# Fitting a helical minibinder to an HxlR-type protein

How do you grip a surface where aromatic rings sit among acidic and basic side chains? Covering a ring can pay, but covering a charge takes away its water, which is costly unless a polar partner steps in. That is the problem posed by this site on an HTH hxlR-type domain-containing protein from Bacilli.

The target sequence: MTRKIYNCENGCAVESTLQIISGRWKSVILYHLMFDGELRYNELQKFIPGITRRMVSLQLKDLETDGLIYRKVVQEKPLQVVYGMTNYGNSLKNIIELLYHWGEDFNHKNAGKLEEESLTGY

The starting binder, 80 residues long: SEEEERRRRQEAAVAEAAEIIAKLRKNFERRNRAAYERYVASGGDSEEATSYFQYLLKRHAKIFKNQVKSVLKDLAEALQ

Structure prediction before any mutation:
């Protein structure tokens, strides 16, 4: 995936942000690492119902490449790895919180229309 | 020795599941606490505020139930 810097005099910076955090699961992964601390791969997978092993791996790789999360080996044998927020990644915390609250309000107002999928929580 | 290794793997799988469930429960409790704080901040006296609070509690419980079910499914497979 190739990241672009959008050359726009006003408002285009929003597209840069969306490029980094957009995707099926990126914002949800960031939310959990911000508020639930360092998580192992299998813990993160269990925190997010419906995410596949492949999708977790892909999203974590992209987020690490963008410098938002780090990967740390905490034990070599057996291999245990945790993921956590970088200082740079934590600068998105207020944005992620606002997205979460707006989404909660949206889901509540549309609960009858979204019942099946909104009940999974993601 | 083969029996001992199997027992160690089963004990490790149980411990792993318990650790994950403990973290999931903390997340569940955090979400509910945040929902309660939001309800209190709204004054808590309106039908709309009560409805929203109840909606969040139901949603958080459903998420937690599904998360635990998934962990227990993996544990059952590991114990075979």
């Amino acid at each position: 995936m190739t990241r672009k810097i959008y050359n726009c005099e006003n408002g285009c910076a929003v597209e840069s942000t969306l490029q980094i955090i957009s995707g099926r699961w990126k914002s949800v992964i960031l939310y959990h690492l911000m508020f639930d601390g360092e998580l192992r791969y299998n813990e993160l997978q269990k925190f997010i119902p419906g995410i596949t092993r492949r999708m977790v791996s892909l999203q974590l790789k992209d987020l690490e490449t963008d410098g938002l999360i780090y990967r740390k080996v905490v034990q070599e044998k057996p291999l245990q790895v945790v993921y956590g927020m970088t200082n740079y990644g934590n600068s998105l915390k207020n944005i992620i919180e606002l997205l979460y609250h707006w989404g909660e309000d949206f889901n509540h107002k549309n609960a009858g229309k979204l019942e099946e999928e909104s009940l999974t929580g993601y | 020795s083969e029996e001992e290794e199997r027992r160690r793997r089963q004990e490790a799988a149980v411990a792993e599941a318990a650790e994950i469930i403990a973290k999931l429960r903390k997340n569940f409790e955090r979400r509910n606490r945040a929902a309660y704080e939001r309800y209190v901040a709204s004054g808590g006296d309106s039908e709309e505020a009560t409805s929203y609070f109840q909606y969040l509690l139901k949603r958080h419980a459903k998420i937690f139930k599904n998360q635990v079910k998934s962990v227990l499914k993996d544990l059952a497979e590991a114990l075979q």

All structures and binding effects here are computed, not measured. Each round mutates the parent, meaning the best design so far, and is compared with it. Target residues are always identified as such; all others belong to the binder.

## Round 1: N27K

Does N27K improve binding? No, predicted binding falls sharply. N27, on helix 1, hydrogen-bonds to target D36 and rests against target F47. With lysine, the binder has no reliable placement. A positive charge near an aspartate sounds attractive, but lysine may be too long for this spot.

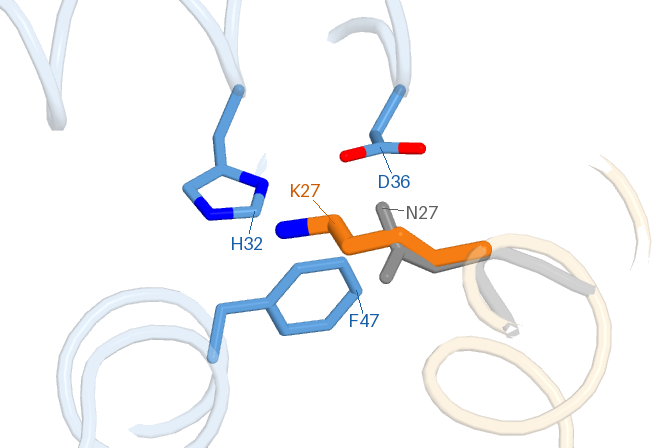
N27K overlaid on the parent's pose, with the old side chain gray, the new one orange, and target H32, D36 and F47 blue. In every panel, a dashed line is a polar contact in that particular model; the discussion ignores those that don't recur across predictions.

## Round 2: N66I

Does N66I make the binder less sticky? No, it is predicted to become stickier. N66, on helix 2, has no lasting partner, whereas isoleucine settles against target P49, whose nonpolar ring probably suits it. Elsewhere, R31 gains a hydrogen bond to target Y100. N66I is carried forward.

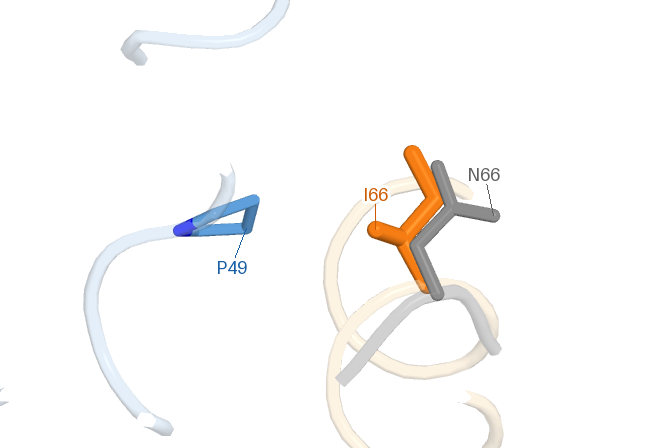
N66I beside target P49.

## Round 3: R31H

Is R31H expected to raise affinity? Yes, an increase is expected. On helix 1, arginine hydrogen-bonds to target Y100 and touches target Y122. Histidine keeps the latter contact and both packs against and hydrogen-bonds to target Y31. A compact polar ring seems to suit these tyrosines. H60 also meets target Y122 and I66 reaches target L119, though E16 loses its hydrogen bond to target N42. R31H joins the parent.

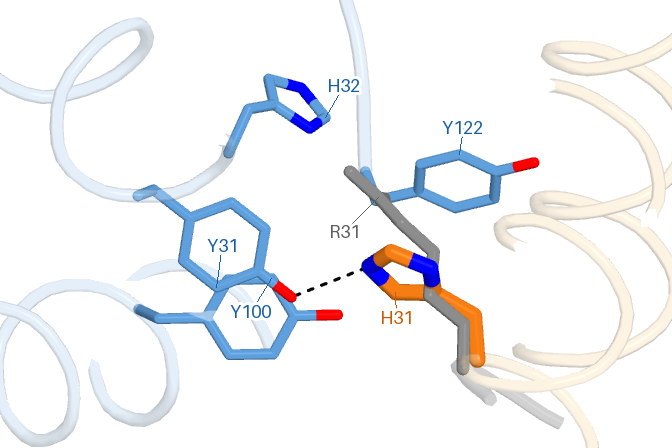
R31H among target Y31, H32, Y100 and Y122.

## Round 4: R30M

What's the verdict on R30M? Unfavorable, with weaker predicted binding. R30, on helix 1, lies against target F35 and forms a salt bridge with target D36. Methionine only grazes them, suggesting that a long chain without the charge is insufficient.

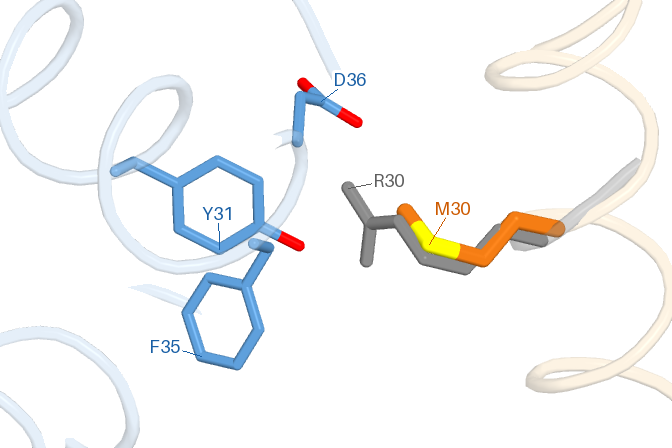
R30M near target Y31, F35 and D36.

## Round 5: L24K

How does L24K compare with the parent? It is predicted to bind far more weakly. L24, on helix 1, sits against target F47, and the lysine variant finds no convincing bound position. Placing a charge in this hydrophobic contact is the likely cost.

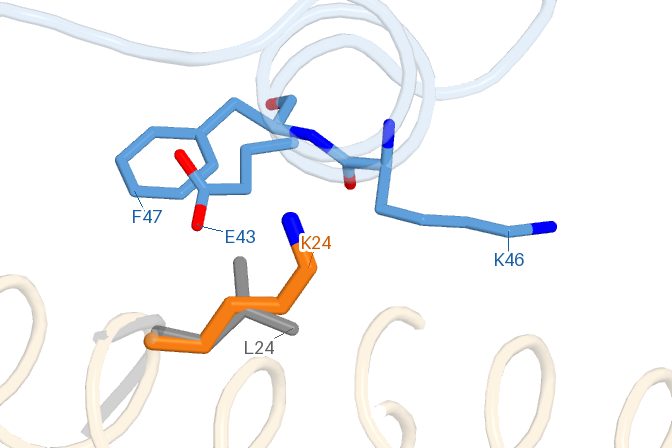
L24K overlaid on the parent's pose, with target E43, K46 and F47.

## Round 6: L24M and V71A

Before L24M and V71A go on the order sheet, do they hurt? Yes, predicted binding suffers badly. In the parent, L24 meets target F47 while V71, on helix 2, meets target K46. The double mutant cannot be placed with confidence. Both helices may lose packing, but this round cannot divide the blame.

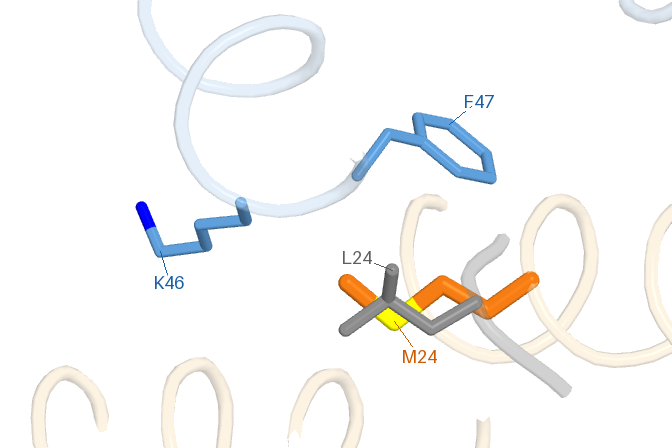
L24M in the double mutant, with target K46 and F47.

## Round 7: L24M

Does L24M alone bind better? No, it is predicted to bind worse. Methionine still touches target F47 and adds target K46, while Q67 slips off target P49. Leucine's branched shape may simply fit better. The loss is smaller than in round 6, suggesting that V71A adds damage there.

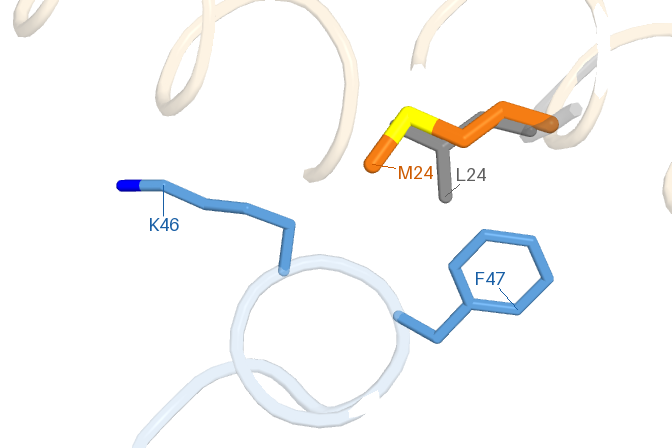
L24M alone, with target K46 and F47.

## Round 8: R30L

Is the binder less sticky with R30L? Yes, it is predicted to be much less sticky. The salt bridge to target D36 disappears, and leucine only brushes target F35. Uncharged like methionine but shorter, it plausibly gives up reach as well as charge.

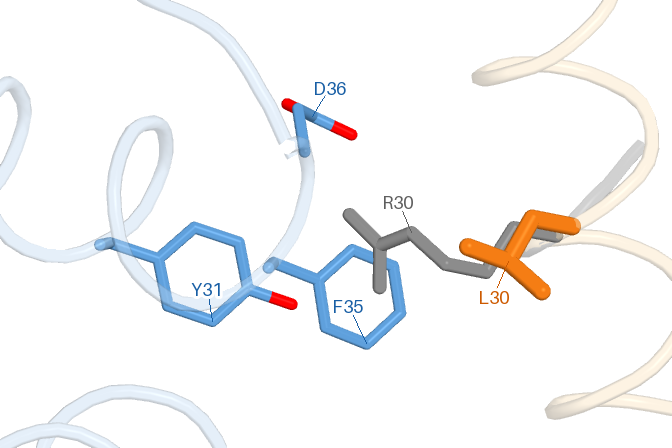
R30L near target Y31, F35 and D36.

## Round 9: H31L and R59F

Should H31L with R59F increase affinity? No, a decrease is expected. Leucine cannot keep the hydrogen bond to target Y31 and hardly reaches its ring. On helix 2, phenylalanine loses R59's hydrogen bond to the backbone of target G121 and finds no steady replacement. H60, K62 and I63 lose packing too. Either mutation could be responsible.

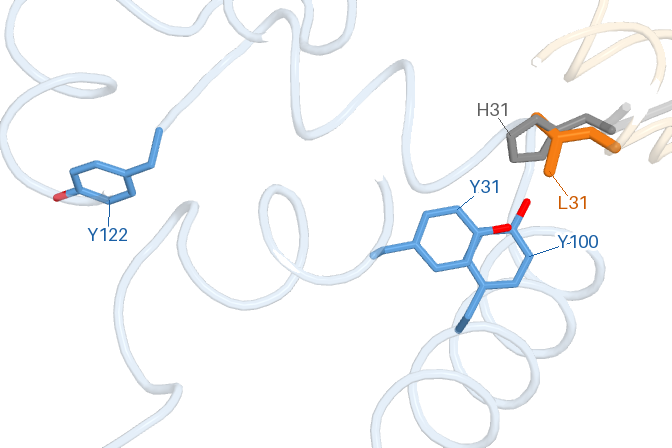
H31L among target Y31, Y100 and Y122.

## Round 10: I20M

What's the call on I20M? Strongly unfavorable, with much weaker predicted binding. I20, on helix 1, leans on target K46. Methionine keeps that contact and spreads to target N42 and E43, but E19 loses its salt bridge to target R40. The longer chain may disturb this polar patch, although the contacts do not fully explain so large a drop.

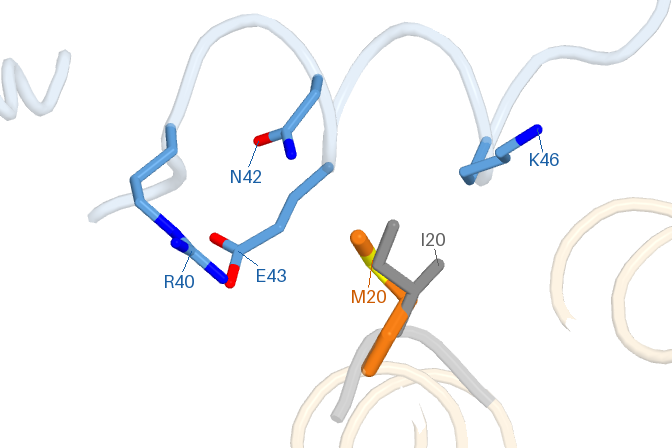
I20M with target R40, N42, E43 and K46.

## Round 11: N27I and Q67N

How does N27I with Q67N bind relative to the parent? Far more weakly, by prediction, and with no dependable bound arrangement. Isoleucine cannot supply N27's hydrogen bond to target D36. On helix 2, Q67 touches target P49 and hydrogen-bonds to the backbone of target F47, which the shorter asparagine may not reach. The two effects cannot be separated here.

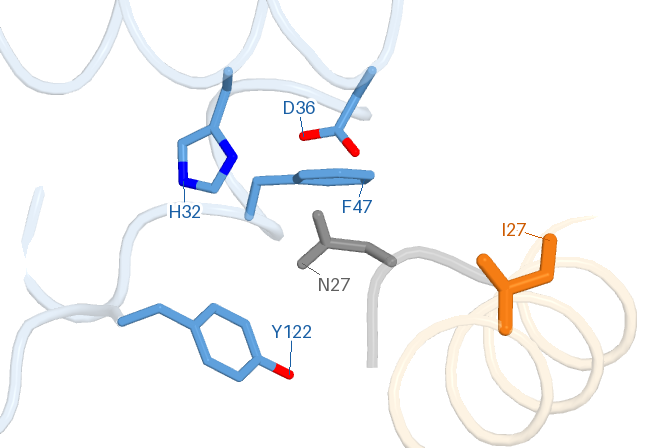
N27I overlaid on the parent's pose, with target H32, D36, F47 and Y122.

## Round 12: Y52N and H60W

Do Y52N and H60W together hurt binding? Yes, modelled binding suffers. Both sit on helix 2. Y52 hydrogen-bonds to target D105 and lies against target D105 and H108; asparagine engages only the histidine. Position 60 switches from target Y122 to target Y100, and H31 loses its hydrogen bond to target Y31. Lost bonds or tryptophan's bulk could each contribute.

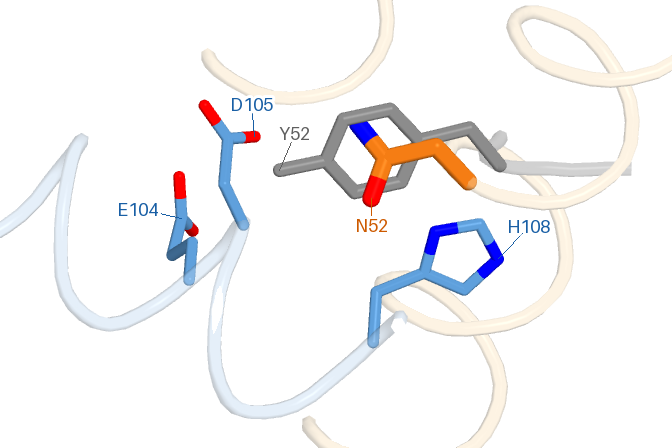
Y52N beside target E104, D105 and H108.

## Round 13: L24V and R30I

Does L24V with R30I improve binding? No, computed binding is far worse. Valine still meets target F47, but isoleucine holds neither of R30's partners, target F35 and D36. That echoes the earlier replacements of R30, though the smaller valine may share the blame.

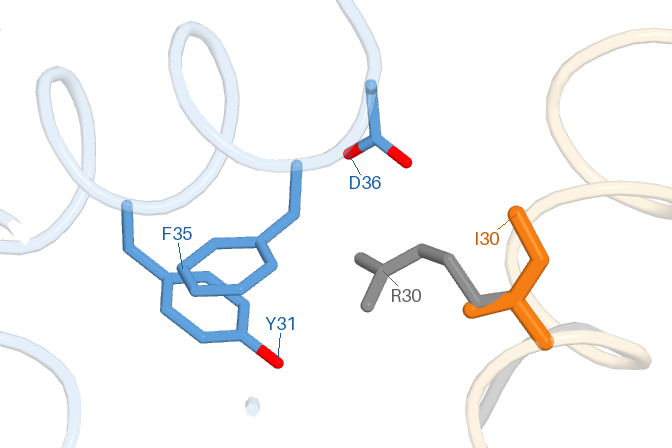
R30I near target Y31, F35 and D36.

## Round 14: H31M

Does H31M loosen the binder's grip? Yes, a looser grip is predicted. Methionine gives up histidine's contacts with target Y31 and Y122 and merely skims target Y100. As with leucine, hydrophobicity seems a poor substitute for a ring that can hydrogen-bond.

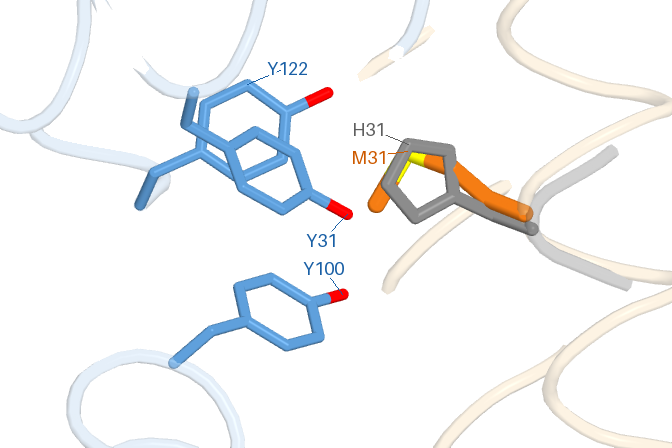
H31M among target Y31, Y100 and Y122.

## Round 15: S70T

Is S70T expected to increase affinity? No, a decrease is expected. S70, on helix 2, hydrogen-bonds to target K46. Threonine also has a hydroxyl but scarcely contacts that lysine, perhaps because its extra methyl group favors another orientation. I66 also loses touch with target L119.

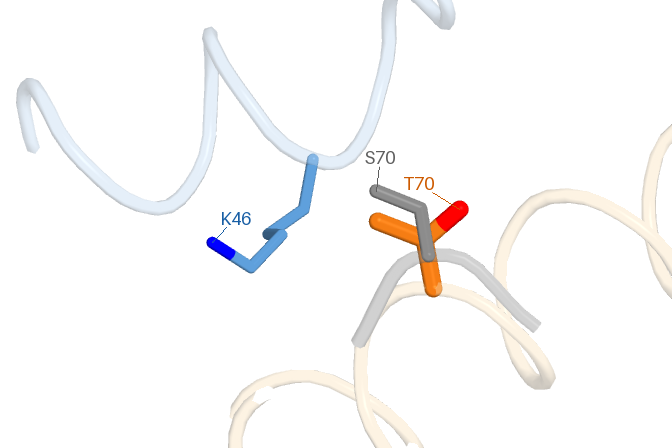
S70T beside target K46.

## Round 16: K23M

What's the verdict on K23M? Very unfavorable, with far weaker predicted binding. K23, on helix 1, lies against target E43 and F47 and forms a salt bridge with the glutamate. Methionine preserves both packing contacts, which points to the missing charge as the main cost.

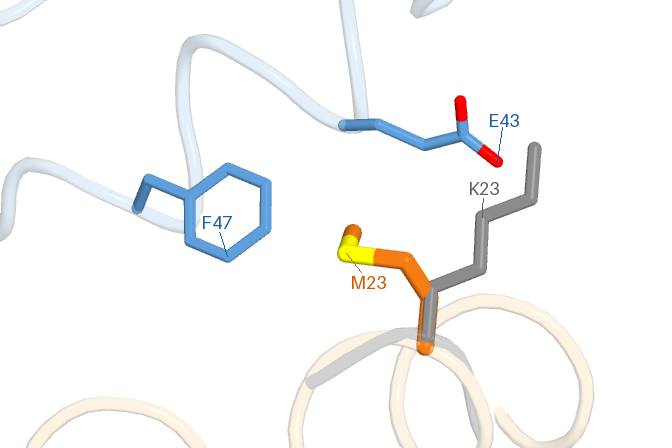
K23M with target E43 and F47.

## Round 17: F28G

How does F28G compare with the parent? It is modelled to bind much more weakly. Either residue makes only glancing contact with target Y122, so direct contacts explain little. Glycine may destabilize helix 1 or remove support within the binder. Consistent with a wider disturbance, Y52 loses a hydrogen bond to target D105, and L56 comes away from target E104.

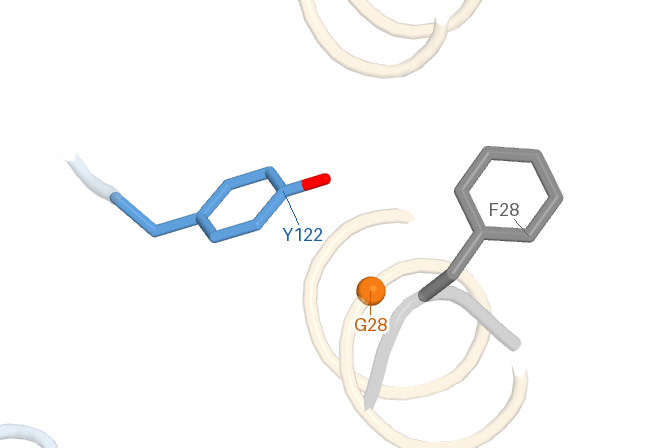
F28G near target Y122.

## Round 18: K23R and N27S

Before ordering K23R with N27S, should we expect harm? No, the pair is predicted to help. Arginine keeps lysine's packing and its salt bridge to target E43, and adds a hydrogen bond to the backbone of target E38, in a loop. One helical turn away, serine retains the hydrogen bond to target D36 and the contact with target F47. H31 also gains contact with target F35. The smaller residue may make room for the larger, but neither is tested alone. Both are carried forward.

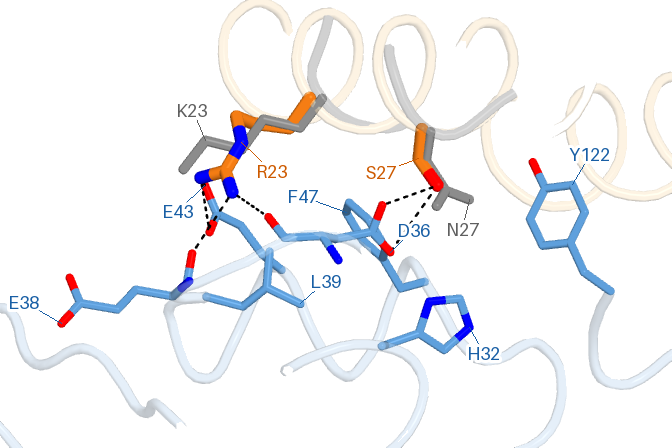
K23R and N27S with target residues including D36, E38, E43 and F47.

## Round 19: K62E

Does K62E make the binder bind better? No, predicted binding stays about the same. K62, on helix 2, forms a salt bridge with target E116 and touches target L119. Glutamate instead puts like charges together. New contacts, from R59 to target L119 and from I66 to target T120, may compensate. The parent keeps its lysine.

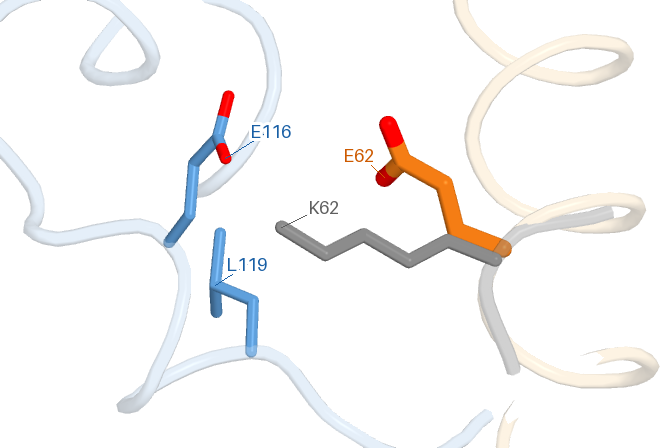
K62E beside target E116 and L119.

## The design with K23R, N27S, R31H and N66I

The best design comes from round 18 and is predicted to bind far better than the start.

Its sequence: SEEEERRRRQEAAVAEAAEIIARLRKSFERHNRAAYERYVASGGDSEEATSYFQYLLKRHAKIFKIQVKSVLKDLAEALQ

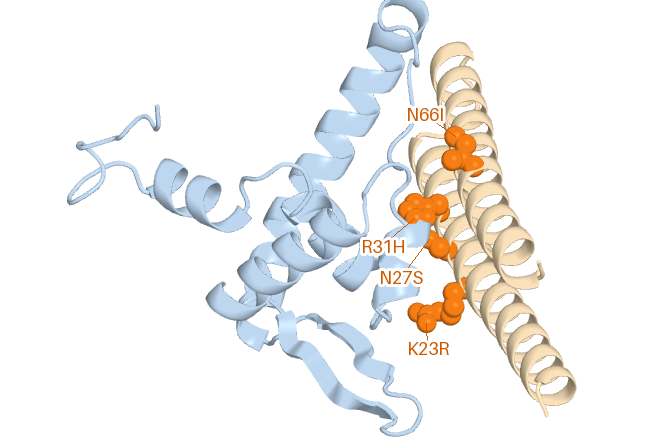
The final complex, with the target pale blue, the binder pale orange and the side chains that differ from the start as orange spheres.

## What this target wants

On helix 1, the predictions favor closely fitted side chains around target F47 and its acidic neighbors. That means branched hydrophobes at I20 and L24, a positive charge at 23 for target E43, and a small hydrogen-bonding residue at 27 for target D36, with R23 and S27 the best pairing tried. Histidine is preferred at 31, among the target's tyrosines. Arginine beats every hydrophobe tried at 30, although the final model shows only its packing against target F35, without the earlier salt bridge.

On helix 2, they favor a hydrophobic I66 against target P49 and L119, and the small hydroxyl side chain of S70 facing target K46. Y52, R59, H60, Q67 and V71 look worth keeping, though the evidence comes from paired mutations. The salt bridge at 62 appears dispensable.

The predictions argue against lysine at 24 or 27, against trading the polar side chains at 23, 30 or 31 for greasy ones, and against methionine at 20 or 24, even though it touches more of the target. They also warn against cutting F28 down to glycine: a residue can matter while hardly meeting the target at all.